A phenylalanine on a helix of the YdhG-like domain-containing protein from Arcanobacterium lies at the heart of the site this nanobody covers. Other aromatic side chains surround it, bordered by glutamates and arginines.

Target sequence: MRIGPACSFGKPITVQQFLRRLPHTIASDATELAHIFREVTGHEPIMWGPAIVGYGETKPGVKPDCLCDGLEVGFAVRPNRIFLYLRRYTSYYEEFATRLGNVHCGRTCISFASLADVDRAVLRELLAFAWHE

Starting nanobody sequence: EVQLVESGGGVVQPGGSLRLSCAASGFTSSAHIMYWYRQAAGIERELIARIVNSKYIDYVDSVKGRFTISRDNSENTMYLQMNSLRAEDTGLYYCAKLYYNPSTLKVEKIWGQGTLVTVSS

All structures and shifts in binding here are computed from modelled interfaces, not measured. Each design is compared with the template, meaning the best design so far. Changes are always to the nanobody, whose residues are numbered sequentially along the chain.

## Isoleucine 33 to threonine

Ile33 in CDR1 rests against the target's Phe129. With threonine here, the design is predicted to bind far more weakly, and no reliable complex emerges. A smaller, partly polar side chain probably covers the aromatic ring poorly.

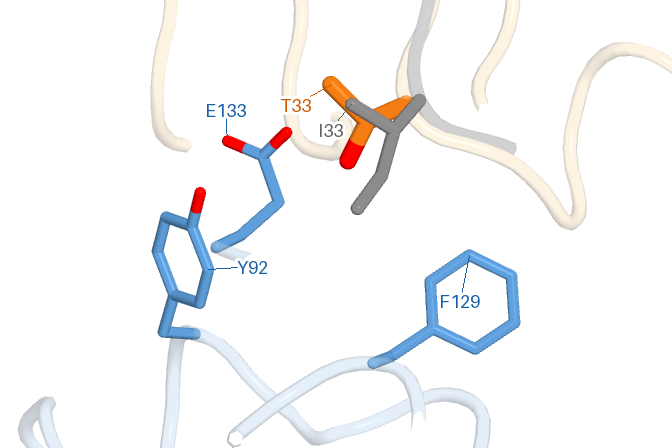
Isoleucine 33 (gray) to threonine (orange), overlaid on the template's pose, with target Tyr92, Phe129 and Glu133 in blue. In every panel, a dashed line is a polar contact in that particular model; a bond that most other predictions lack is treated as absent in the text.

## Histidine 32 to asparagine

His32 in CDR1 lies against the target's Glu95 and hydrogen bonds to it through the backbone. The asparagine design underperforms badly in silico, leaving its placement uncertain. Asparagine could make the same backbone bond, so the contacts do not readily explain so large a loss.

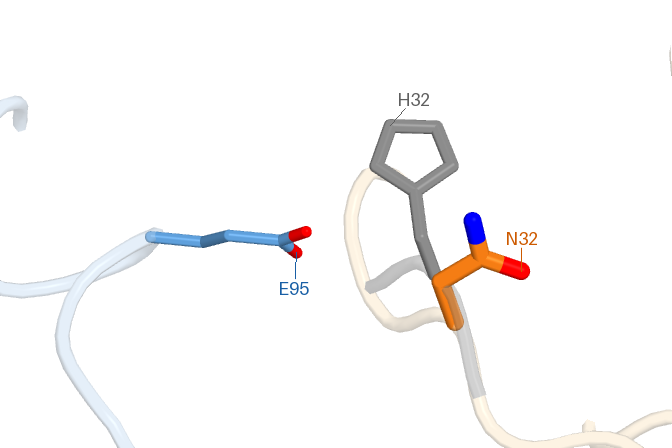
Histidine 32 to asparagine, beside target Glu95.

## Alanine 31 to glycine

The methyl group of Ala31 in CDR1 touches the target's Phe96 and Phe129, and glycine removes it. Predicted binding is much weaker, with no dependable pose. The change likely leaves a gap beside the rings and loosens the loop.

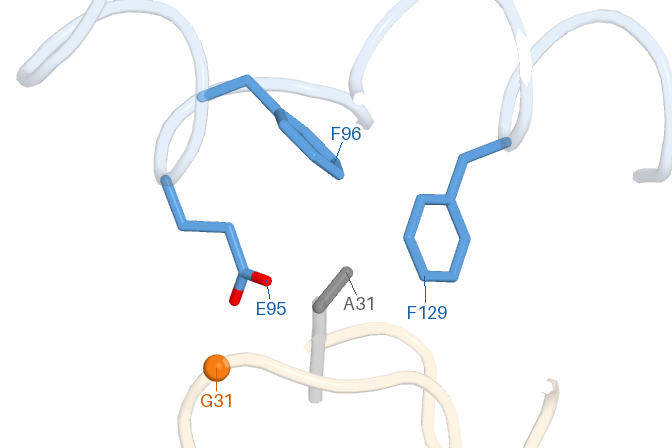
Alanine 31 to glycine, overlaid on the template's pose, with target Glu95, Phe96 and Phe129.

## Alanine 31 to methionine

The same alanine, against target Phe96 and Phe129, now becomes a long, flexible methionine. This design is predicted to bind more tightly and becomes the template. Met31 keeps both phenylalanines and also reaches the target's Tyr92 and Tyr93. Filling this aromatic cluster appears to outweigh contacts lost elsewhere with target Glu95 and Glu133.

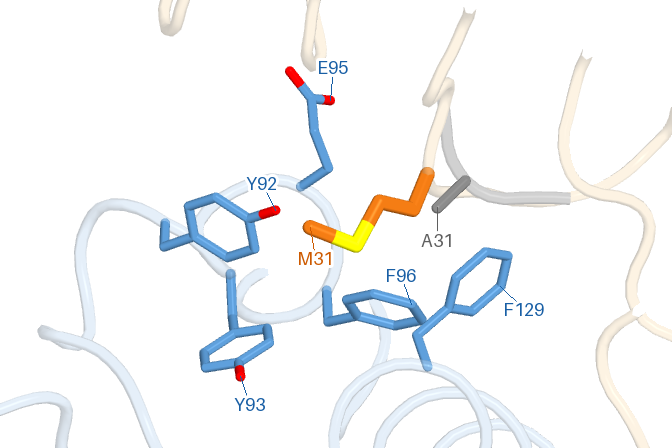
Alanine 31 to methionine, among target Tyr92, Tyr93, Phe96 and Phe129.

## Serine 30 to aspartate

Ser30 in CDR1 touches and hydrogen bonds to the target's Arg99, while its backbone bonds to target Glu125. Aspartate underperforms the template in silico. It only grazes Arg99, and the hydrogen bonds disappear. Nearby target glutamates may repel the carboxylate more than the arginine attracts it.

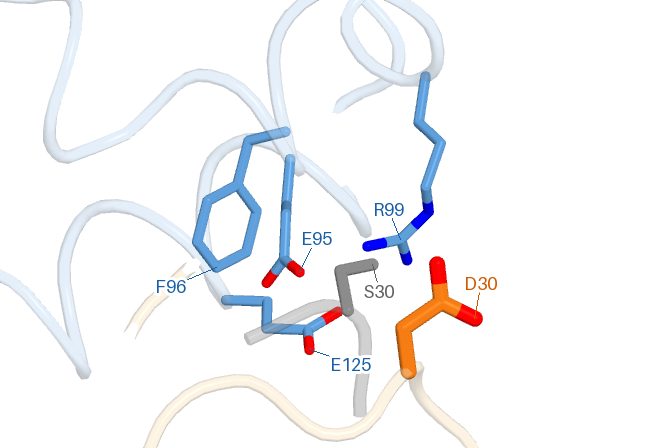
Serine 30 to aspartate, with target Glu95, Phe96, Arg99 and Glu125.

## Leucine 105 to glycine

Leu105 in CDR3 leans on the target's Glu39, Val40 and Arg124. Replacing it with glycine weakens predicted binding. Gly105 merely brushes target Ala128, and contacts regained elsewhere with target Glu133 do not compensate. The leucine's bulk probably secures this edge of the interface.

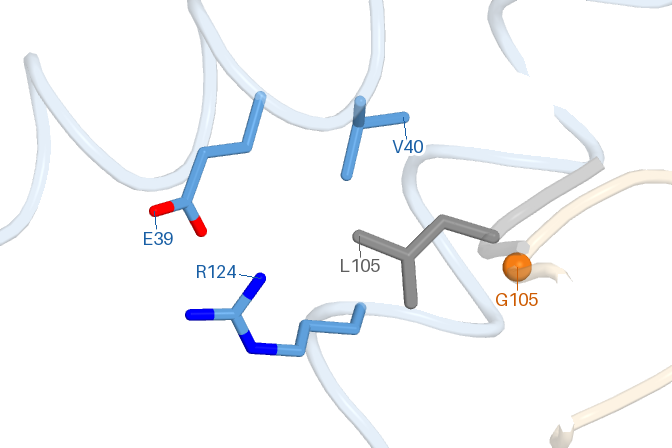
Leucine 105 to glycine, near target Glu39, Val40 and Arg124.

## Methionine 31 to aspartate

Met31 sits among the target's Tyr92, Tyr93, Phe96 and Phe129. With aspartate in its place, the nanobody is predicted to bind more weakly. Asp31 leaves the rings and makes only glancing contact with target Glu95, as might be expected of a short, charged group facing a hydrophobic pocket.

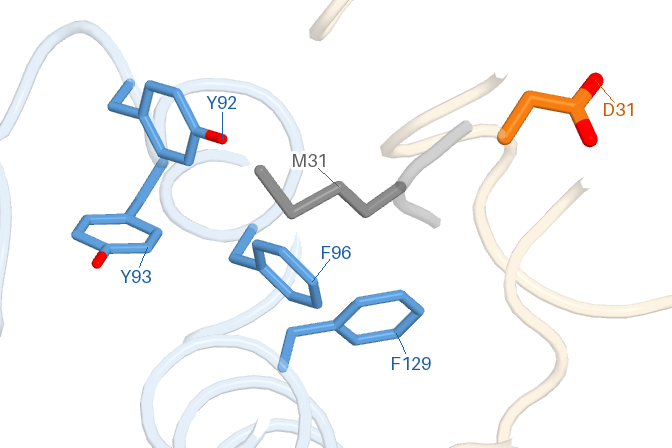
Methionine 31 to aspartate, with target Tyr92, Tyr93, Phe96 and Phe129.

## Lysine 106 to tyrosine

Lys106 in CDR3 has only a faint contact with the target's Val40. In silico, the tyrosine design underperforms by a wide margin and cannot be placed with confidence. So marginal a contact does not explain this, though an effect on the loop's shape is possible.

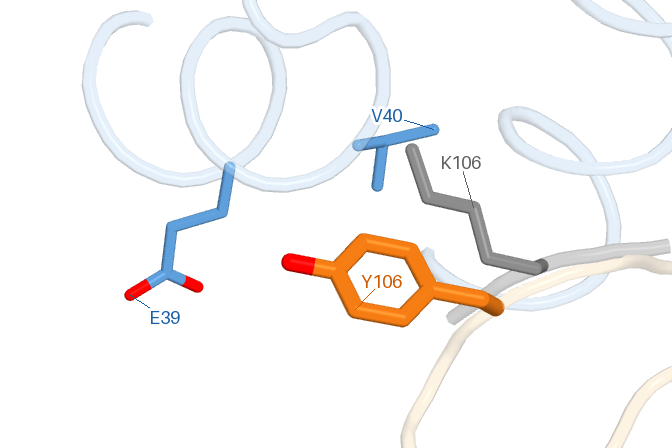
Lysine 106 to tyrosine, near target Glu39 and Val40.

## Valine 107 to isoleucine

Val107 in CDR3 fits against the target's Ala128, Phe129 and His132, and isoleucine adds one carbon. The design is predicted to bind more weakly. Ile107 keeps the same partners, but the nanobody's Leu105 loses target Val40 and Arg124, suggesting that the extra bulk displaces the loop.

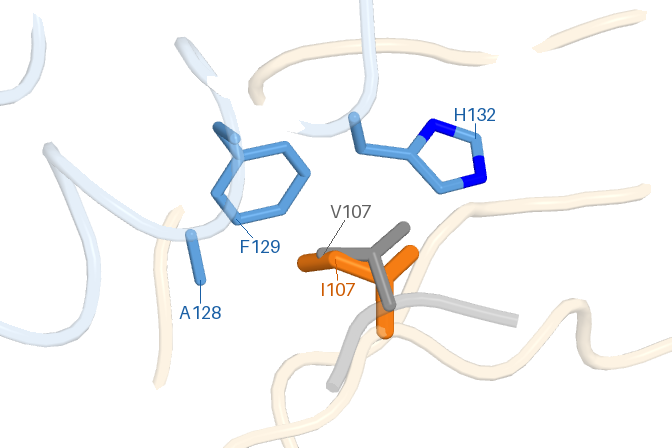
Valine 107 to isoleucine, with target Ala128, Phe129 and His132.

## Methionine 31 to isoleucine

Isoleucine puts a different hydrophobic shape where Met31 meets the target's Tyr92, Tyr93, Phe96 and Phe129. Predicted binding falls sharply, and the model finds no convincing pose. Hydrophobicity alone seems insufficient: isoleucine branches next to the backbone and may crowd a pocket that unbranched methionine can thread into.

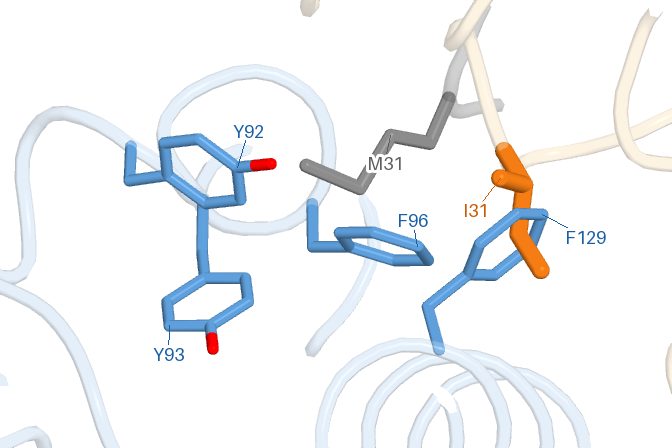
Methionine 31 to isoleucine, overlaid on the template's pose, with target Tyr92, Tyr93, Phe96 and Phe129.

## Arginine 50 to asparagine

Arg50 in CDR2 sits close to another positive charge, the target's Arg88. Asparagine performs about the same in silico, so the template keeps arginine. Asn50 has no lasting contact with the target. Any repulsion relieved may be small, or offset by losing the arginine's reach.

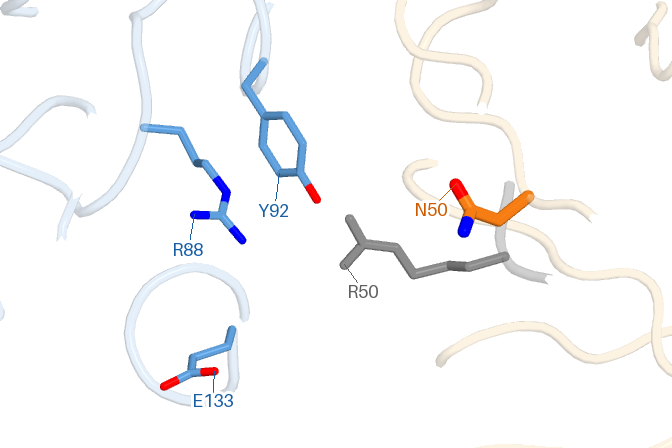
Arginine 50 to asparagine, with target Arg88, Tyr92 and Glu133.

## Serine 30 to threonine

Threonine adds a methyl group to Ser30, which hydrogen bonds to the target's Arg99 and, through its backbone, Glu125. The design outperforms the template in silico, and the change is carried forward. Thr30 keeps those bonds, adds another to Glu125 and nestles against target Glu95 and Phe96. Elsewhere, contacts with target Glu133 return. Keeping the hydroxyl while filling a little more space likely accounts for the gain.

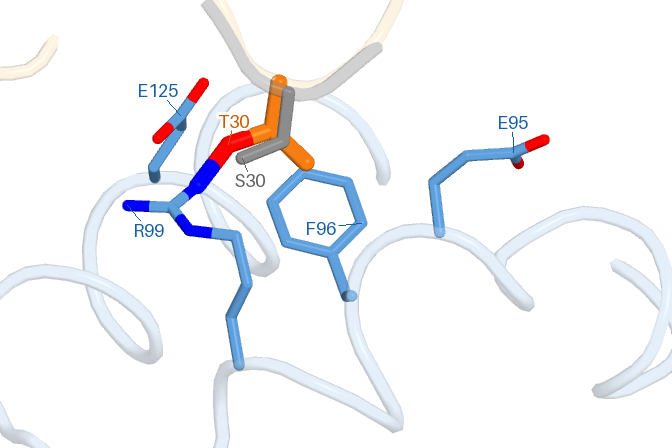
Serine 30 to threonine, with target Glu95, Phe96, Arg99 and Glu125.

## Leucine 98 to valine

Leu98 in CDR3 contacts the target's Phe129, His132 and Glu133. The valine design is predicted to bind far more weakly and has no trustworthy pose. Valine is probably too short to reach this helix.

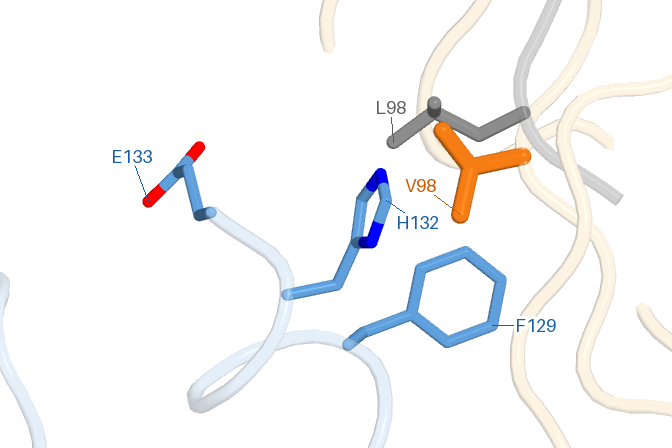
Leucine 98 to valine, beside target Phe129, His132 and Glu133.

## Valine 107 to methionine

Val107, still against target Ala128, Phe129 and His132, becomes methionine. This design underperforms in silico. Met107 additionally reaches target Glu125, but in CDR1, Ser29 loses target Phe129 and Thr30 loses target Glu95 and Phe96. As with isoleucine, a larger side chain here seems to disturb packing elsewhere, despite some new contacts.

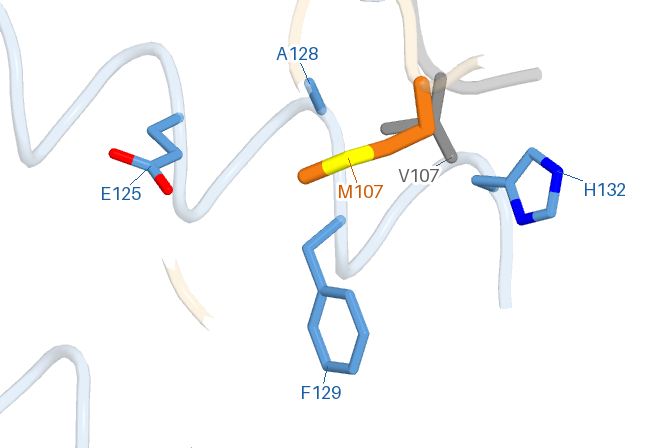
Valine 107 to methionine, with target Glu125, Ala128, Phe129 and His132.

## Lysine 55 to aspartate

Lys55 in CDR2 lies along the target's Glu94 and forms a salt bridge with it. Reversing the charge with aspartate makes predicted binding much weaker, and the complex is poorly defined. Repulsion between neighbouring carboxylates is the likely cause.

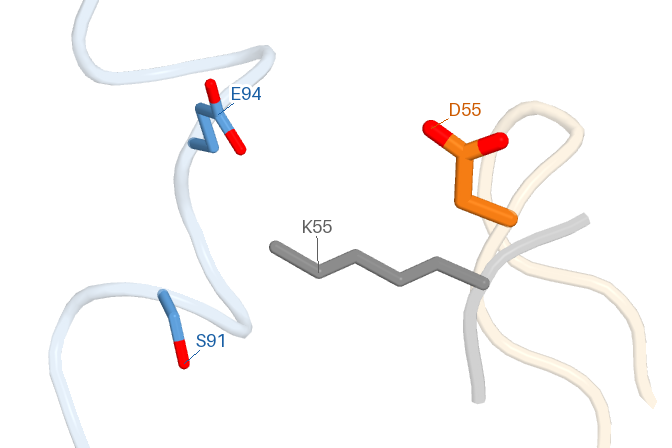
Lysine 55 to aspartate, near target Ser91 and Glu94.

## Lysine 55 to serine

A small, neutral serine replaces the same lysine, the salt-bridge partner of target Glu94. The design is predicted to bind more tightly and takes over as the template. Ser55 makes no persistent contact itself. However, the nanobody's Asn53 shifts from target Glu95 to Glu94 and bonds to the backbone of target Ser91, while its Arg50 bonds to target Tyr92. Removing the lysine may let CDR2 settle in a way that is worth more than an exposed salt bridge.

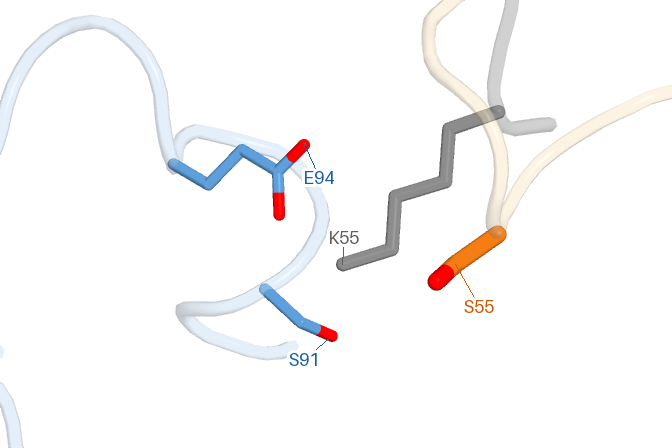
Lysine 55 to serine, near target Ser91 and Glu94.

## Tyrosine 100 to arginine

Tyr100 in CDR3 lies across the target's Glu125, Ala128 and Phe129. Arginine underperforms heavily in silico, with no reliable placement on the target. Although it could in principle pair with Glu125, it probably cannot replace the ring's broad contact with the helix.

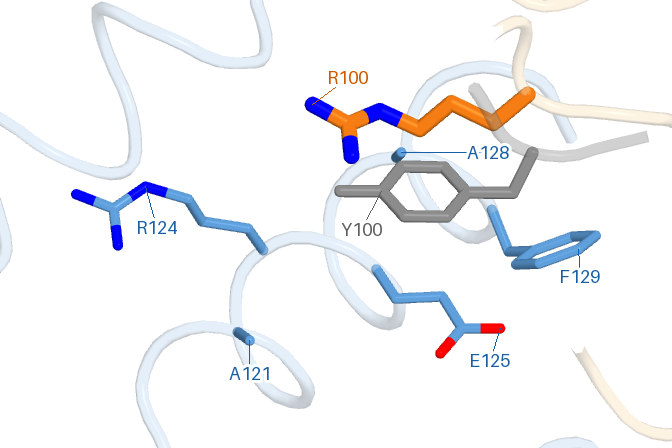
Tyrosine 100 to arginine, overlaid on the template's pose, with target Arg124, Glu125, Ala128 and Phe129.

## What the target wants

The best design combines alanine 31 to methionine, serine 30 to threonine and lysine 55 to serine. It is predicted to bind far more tightly than the start, with a confidently modelled interface.

Final nanobody sequence: EVQLVESGGGVVQPGGSLRLSCAASGFTSTMHIMYWYRQAAGIERELIARIVNSSYIDYVDSVKGRFTISRDNSENTMYLQMNSLRAEDTGLYYCAKLYYNPSTLKVEKIWGQGTLVTVSS

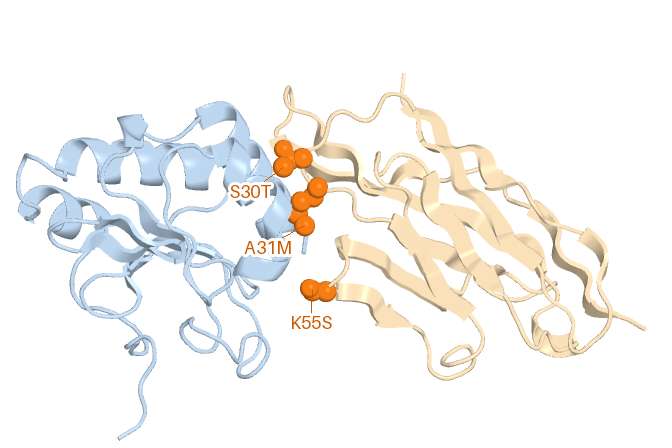
The whole final complex, with the target pale blue, the nanobody pale orange and the side chains that differ from the start as orange spheres.

The predictions favor closely fitted hydrophobic cover around the target's Phe129, supplied by the nanobody's Met31, Ile33, Leu98, Tyr100 and Val107. Position 31 does best with a long, unbranched, nonpolar side chain, 100 with its aromatic ring and 107 with compact valine. Ile33, Leu98 and the outlying Leu105 are best kept at their present size.

At the polar rim, the predictions favor small, neutral hydroxyl residues. Threonine at 30 bonds to target Arg99 and Glu125, while serine at 55 appears to leave room for the rest of CDR2 along target Ser91, Tyr92 and Glu94. They disfavor aspartate at 30, 31 or 55 on this glutamate-rich surface, glycine at 31 or 105, isoleucine at 31 and extra bulk at 107. The nanobody's His32 and Lys106 are also worth keeping, although their contacts do not show why.